The target is a Sel1 repeat protein from Providencia.

Target sequence: MTSLFKKLQRFLGVTSPDLLPLNELMLNAKSGDAQAQYQIATLYDVGEGVEEDEAKAIEWYLKAATQGHSQAQYMMGMMCETSEHLSIESHRALEWFLKSAAQGNSDALGHLEAIGYSNKK

Starting binder sequence: SRRKRYRKILLRFSLARERAGGSLSKEELIDEFALAILKELGRTDESSFRRLRAAVRRAAAGGPFNPVLTFAFARRVLA

Co-folded model of the target and the binder:
Amino acid sequence: MTSLFKKLQRFLGVTSPDLLPLNELMLNAKSGDAQAQYQIATLYDVGEGVEEDEAKAIEWYLKAATQGHSQAQYMMGMMCETSEHLSIESHRALEWFLKSAAQGNSDALGHLEAIGYSNKK
Amino acid sequence: SRRKRYRKILLRFSLARERAGGSLSKEELIDEFALAILKELGRTDESSFRRLRAAVRRAAAGGPFNPVLTFAFARRVLA
């Protein structure tokens, strides 16, 4: 039990050993790499390695999402439901969740199931 | 800020699942979700982890793991 807790604590951060240095990740994101754009957005979202900045997180999520990145599309739906920085209505969240779910994204599928798809407020 | 915390918990859980390659058992999913909550609460103690894990396990009872439903039930315990 204690050994399990110590093992799990090693993975508490969002940063992984395989994540590129921030400057290289940013160069890739600026060159159009959707995975890098998604990864940069997650850093701004939680404030790891950079100061938390929800507006920048949204900007980078949107770039990745418009390229079809399914996890970024899921996060755009989450932003629509949770952010005060966007003029967002609940039905626009659904549009993003549906795009993500259409690609088989399990988080989006689970979210749609949980909200009853069109009746949750 | 409560809505931001919710989003960040779900994000941390999703990233932990990605790092594991998507092949986590239900007990492992419960552990990872409890850790995501613990991190966003700013807690590092084992007793808080055990309490959160018990709450998450209870919230996830009766079906496949669904992080949105699980958070809704677990939030009642955390409030």

All structures here are computed models, and the binding outcomes are predictions drawn from them, not measurements.

## Step 1

In the binder variant R3K, K8Q, E32A and T70V, predicted recognition of the target is better than at the start. On helix 1, Q8 trades a salt bridge with target E52 for hydrogen bonds to E52 and the D45 backbone, while K3 still meets target T82. On helix 2, A32 settles against target F11, a ring that plausibly suits alanine better than glutamate. Binder V70 makes no steady contact. No mutation is isolated, and all four carry forward in the incumbent, the best design so far.

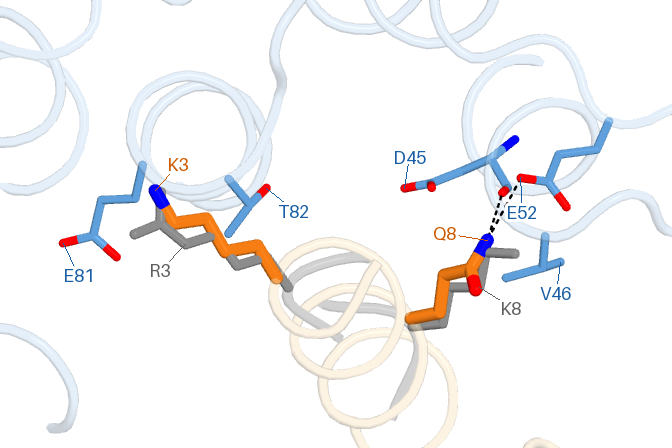
K8Q and R3K near target D45, V46, E52 and T82, with old side chains gray, new ones orange and target residues blue. Here and below, any dashes link polar atoms that lie close in one sampled model; some don't hold up in repeat predictions, and the text doesn't count them.

## Step 2

L11Y, R53I, N66E and L69R together seem to hurt predicted binding severely. The variant cannot be placed reliably, so only the old contacts offer clues. Binder L11, on helix 1, nestles among target T42, D45, V46 and M75, where tyrosine may be too bulky. The other mutations could also contribute, and the incumbent stays.

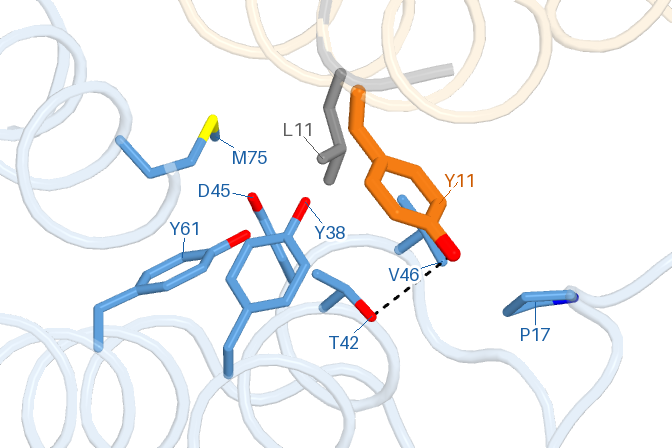
L11Y with target T42, D45, V46 and M75.

## Step 3

The K3R, R19A and F49H variant is expected to bind more weakly than the incumbent. Binder position 3 touches target T82 either way. On helix 3, H49 meets target F5 instead of L4 and K7. Binder A19 gains target F11, but binder A16 and L24 lose it, so poorer burial of that ring may be the cost.

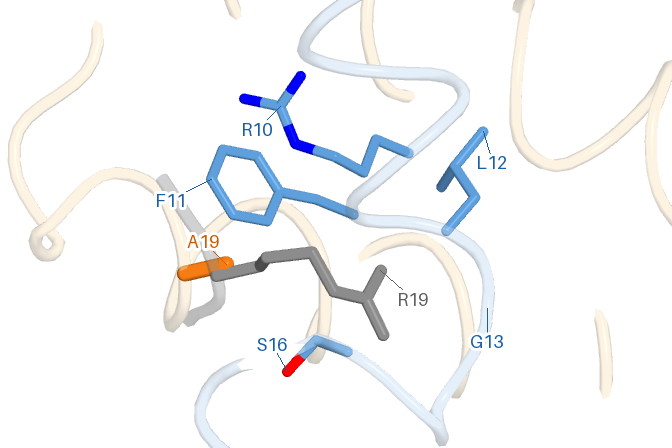
R19A with target R10, F11, G13 and S16.

## Step 4

The combined R19E, N66D and L69Q change greatly hurts modelled binding. In the binder's loop, N66 hydrogen-bonds to the backbone of target G110; D66 loses that bond and sits near target E113, where like charges probably repel. Q69 gives up packing against target A114, while binder position 19 only grazes the target before and after.

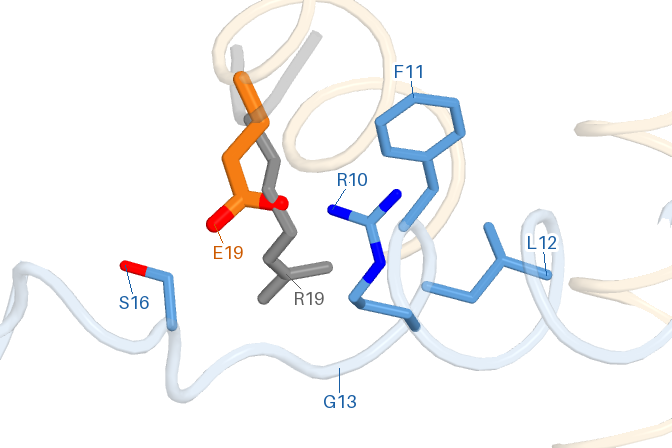
R19E with target R10, F11, G13 and S16.

## Step 5

Following R12G, E28Q, E46Q and P67T, the complex is predicted to be much less stable. Two salt bridges disappear, binder R12 to target E48 and binder E28 to target R10, and the binder shifts. Glycine may also loosen helix 1. Binder E46 and P67 have little contact to lose, making them less likely causes.

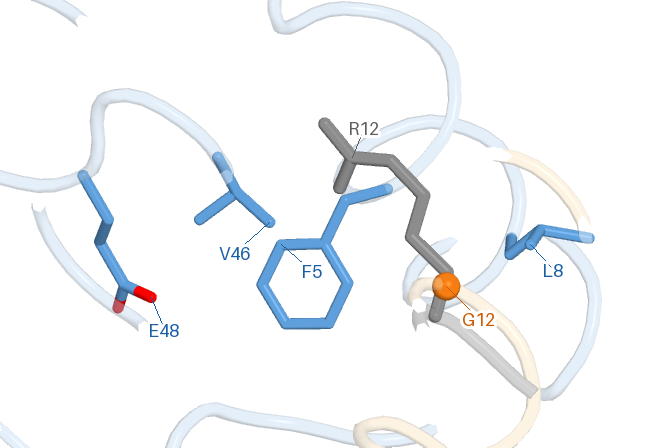
R12G with target F5, L8, V46 and E48.

## Step 6

In models of the complex, the R7S, L24H, E28D and F49K variant binds far less favorably than the incumbent, with no dependable placement. Binder R7 normally pairs with target D45 and E54 while lying against M75, M78, M79 and T82. Serine has neither the charge nor the reach for that job, though the other three mutations also alter contacting residues.

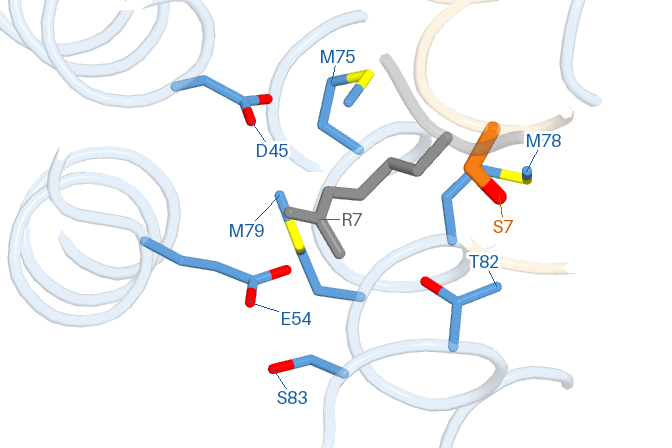
R7S with target D45, E54, M75, M78, M79 and T82.

## Step 7

In the L24I, E28K, D31M and V68E variant, predicted recognition is much poorer. Helix 2 loses its salt bridges to target R10 and K7, suggesting that this basic stretch favors acidic partners. Binder I24 still reaches target F11. On helix 4, E68 gains a hydrogen bond to target H111 but loses valine's contact with A114.

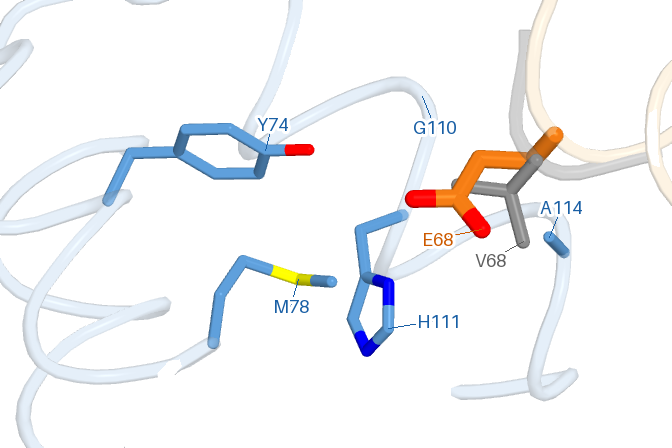
V68E with target G110, H111 and A114.

## Step 8

L11Y, L24Y, E46R and F49Y seem to damage predicted binding badly, and the models settle on no trustworthy arrangement. Three hydrophobic binder contacts become larger, more polar tyrosines: L11 at target M75, L24 at target F11 and F49 at target L4. Suspicion again falls on L11Y, although it is not tested alone.

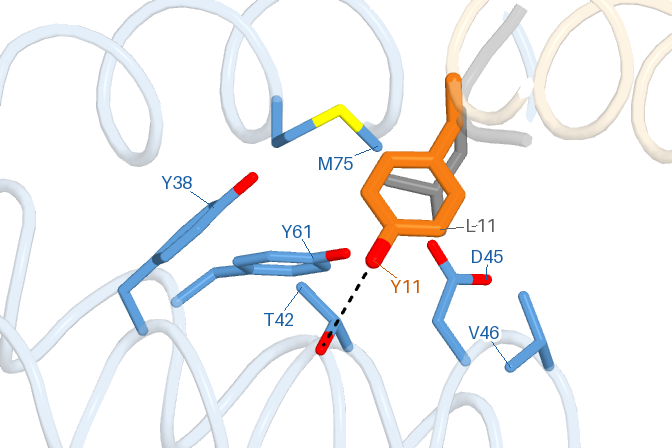
L11Y with target Y38, T42, V46 and M75.

## Step 9

The L11V, A16G, E46V and P67F variant is expected to bind far more weakly than the incumbent. The shorter V11 keeps target T42, V46 and M75 but loses D45, and G16 only brushes target F11, where alanine packs. The binder shifts, losing salt bridges to target E48 and R10. Valine and glycine both favor helices less than the residues they replace, which may contribute.

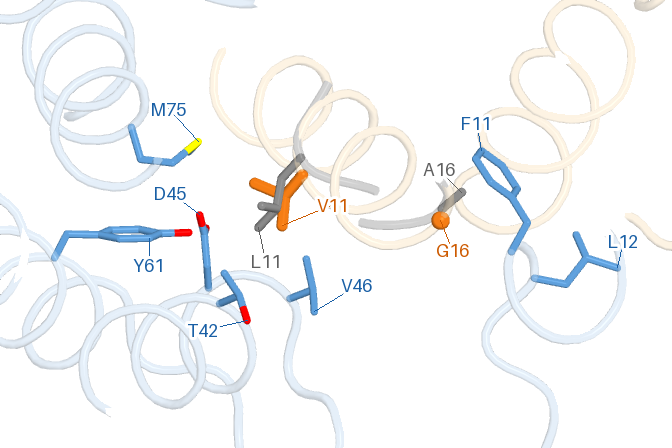
L11V and A16G with target F11, T42, D45, V46 and M75.

## Step 10

The L11M, L24A, E28L and L69Q change sharply reduces computed binding. M11 retains target V46 and M75 but not T42 or D45. The other three positions lose steady contact, giving up their hold on target R10, F11 and A114, and the binder moves. With losses so widespread, methionine cannot be singled out.

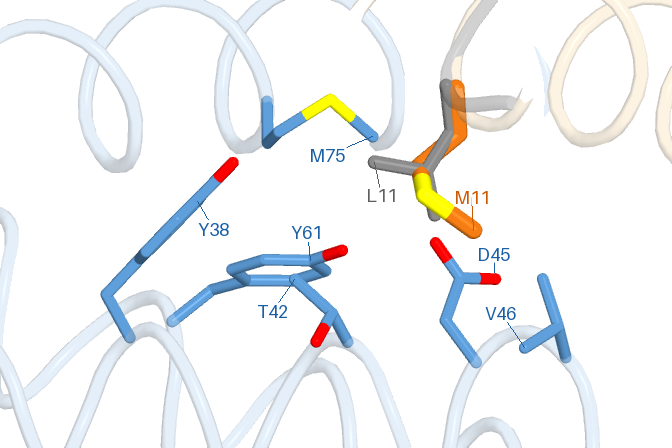
L11M with target T42, D45, V46 and M75.

## Step 11

Following V56T, L69K and A74I, the complex is predicted to be more stable. On helix 4, K69 preserves leucine's packing against target A114 and adds a salt bridge to E113. Lysine suits such a site, offering a hydrocarbon stem with a charged tip. This is the likeliest explanation, though binder T56 and I74, without steady target contacts, could act through the fold. All three mutations enter the new incumbent.

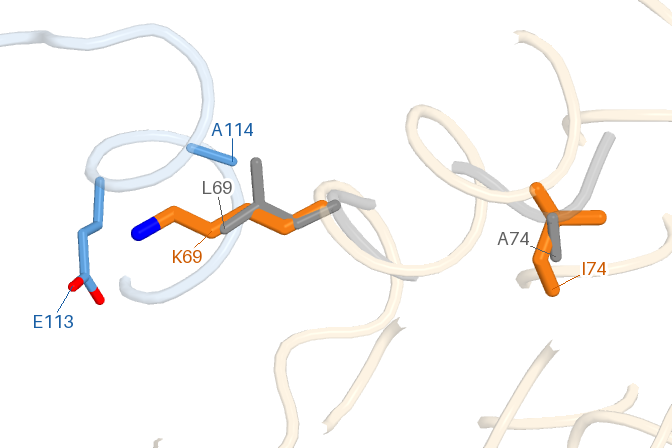
L69K and A74I with target E113 and A114.

## Step 12

In models of the complex, the K4R, Q8L and L15E variant binds about as favorably as the incumbent. The contacts suggest compensation. L8 loses glutamine's hydrogen bonds, but R4 takes over the one to the target D45 backbone and keeps the E52 salt bridge. Likewise, binder E15 bonds to target Y38 as binder E18 lets go. These mutations are not carried forward.

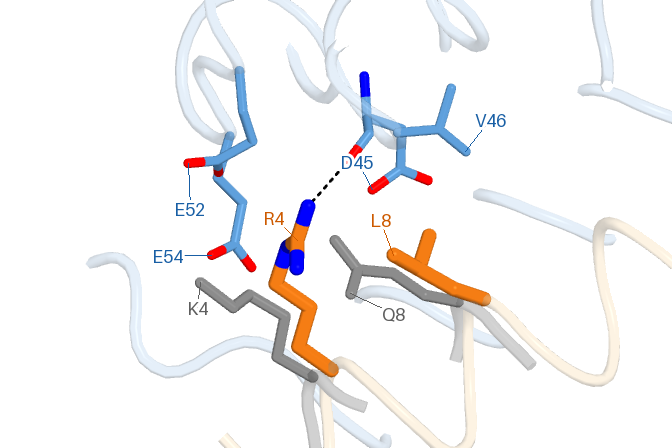
K4R and Q8L with target D45, V46, E52 and E54.

## Step 13

In the K4M, A16L and N66D variant, modelled recognition is far poorer. M4 loses the salt bridge to target E52, and D66 again loses target G110. The larger L16 reaches target L8 and L12 as well as F11, but the binder shifts and helix 1 loses packing on target T82. Extra local contact need not improve the whole interface.

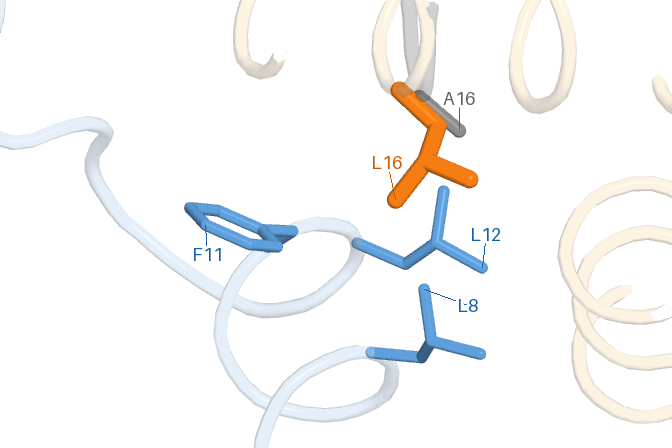
A16L with target L8, F11 and L12.

## Step 14

E28W, L35H and K39W seem to hurt predicted binding. On helix 2, L35 lies among target K7, L8, F11 and L12, whereas H35 meets only L4. The tryptophans find target M1, F5 and L8 in a shifted complex. That apparently fails to repay losing the salt bridge to target R10 and packing at target M78 and T82.

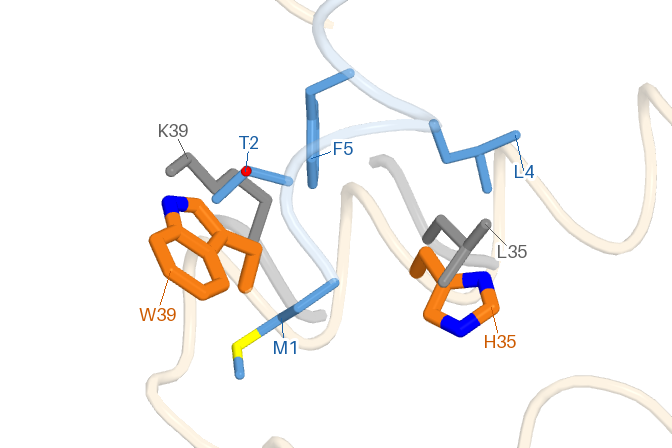
L35H and K39W with target M1, L4 and F5, the old binder overlaid on the new pose.

## Step 15

The Y6F, Q8Y and E46S variant is expected to bind more weakly than the incumbent. Binder F6 keeps target M78 but loses T82, while Y8 preserves glutamine's hydrogen bonds and packs against target D45 instead of V46. S46 makes no steady contact. Salt bridges to target K7 and R10 also vanish, which the local changes do not readily explain.

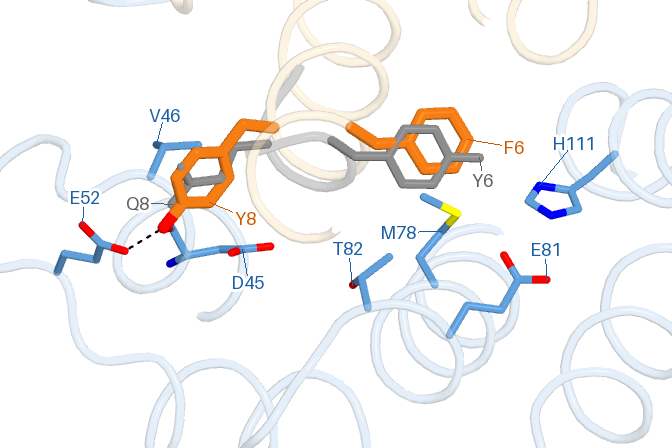
Q8Y and Y6F with target D45, V46, E52, M78 and T82.

## Step 16

The L11I, S14A and R17G change severely hurts predicted binding, leaving the binder's placement uncertain. Alanine cannot make serine's hydrogen bonds to target Q71 and D107, nor glycine arginine's salt bridge to D107. Isoleucine, branching nearer the backbone, may also fit poorly in leucine's site.

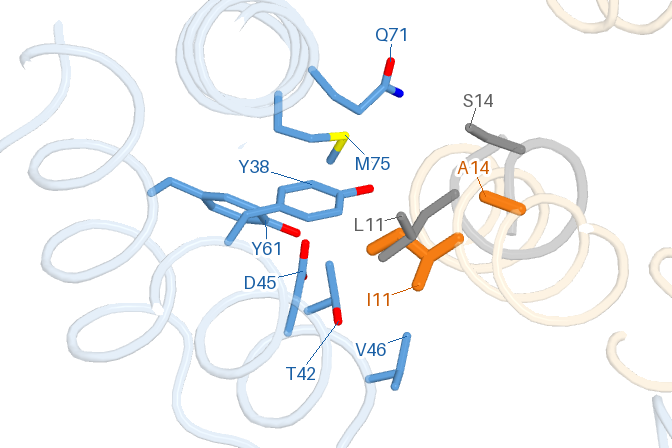
L11I and S14A with target T42, D45, Q71 and M75.

## Step 17

Following F13A, L35Q and K39E, the modelled complex is much less stable. Polar Q35 abandons the target patch around L8, F11 and L12, E39 loses target L12, and the binder shifts. Binder F13 has no steady target contact, so any cost of shrinking it may lie in the fold.

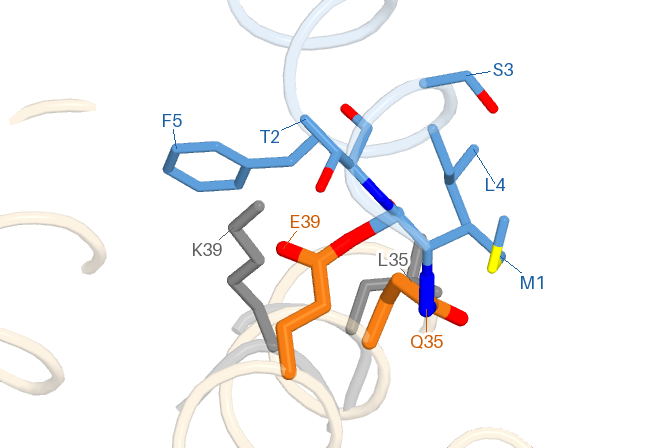
L35Q and K39E with target M1, L4 and F5, the old binder overlaid on the new pose.

## What the predictions favor

The best design overall comes from step 11 and carries R3K, K8Q, E32A, V56T, L69K, T70V and A74I.

Final sequence: SRKKRYRQILLRFSLARERAGGSLSKEELIDAFALAILKELGRTDESSFRRLRAATRRAAAGGPFNPVKVFAFIRRVLA

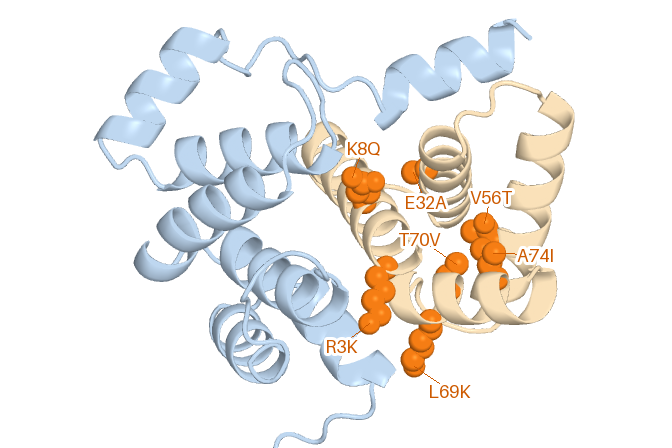
The final complex, with the target pale blue, the binder pale orange and side chains that differ from the start as orange spheres.

Because mutations come in groups, preferences at single positions are inferences. On binder helix 1, the predictions favor arginine at 7, spanning the target's acids and methionines, and leucine at 11; every variant replacing either fares far worse. Around them, they favor basic residues at 4, 12 and 17, facing target E52, E48 and D107, and a small hydrogen-bonding residue at 14.

Against the target's N-terminal helix, they favor hydrophobic binder residues at 24, 35 and 49, alanines at 16 and 32, and acids at 28 and 31. Near target G110 to A114, they favor binder N66, V68 and K69.

They disfavor designs that put glycine in helix 1, acids at binder 66 or 68, or polar residues at 35, or that trade the salt bridges of helix 2 for hydrophobic bulk.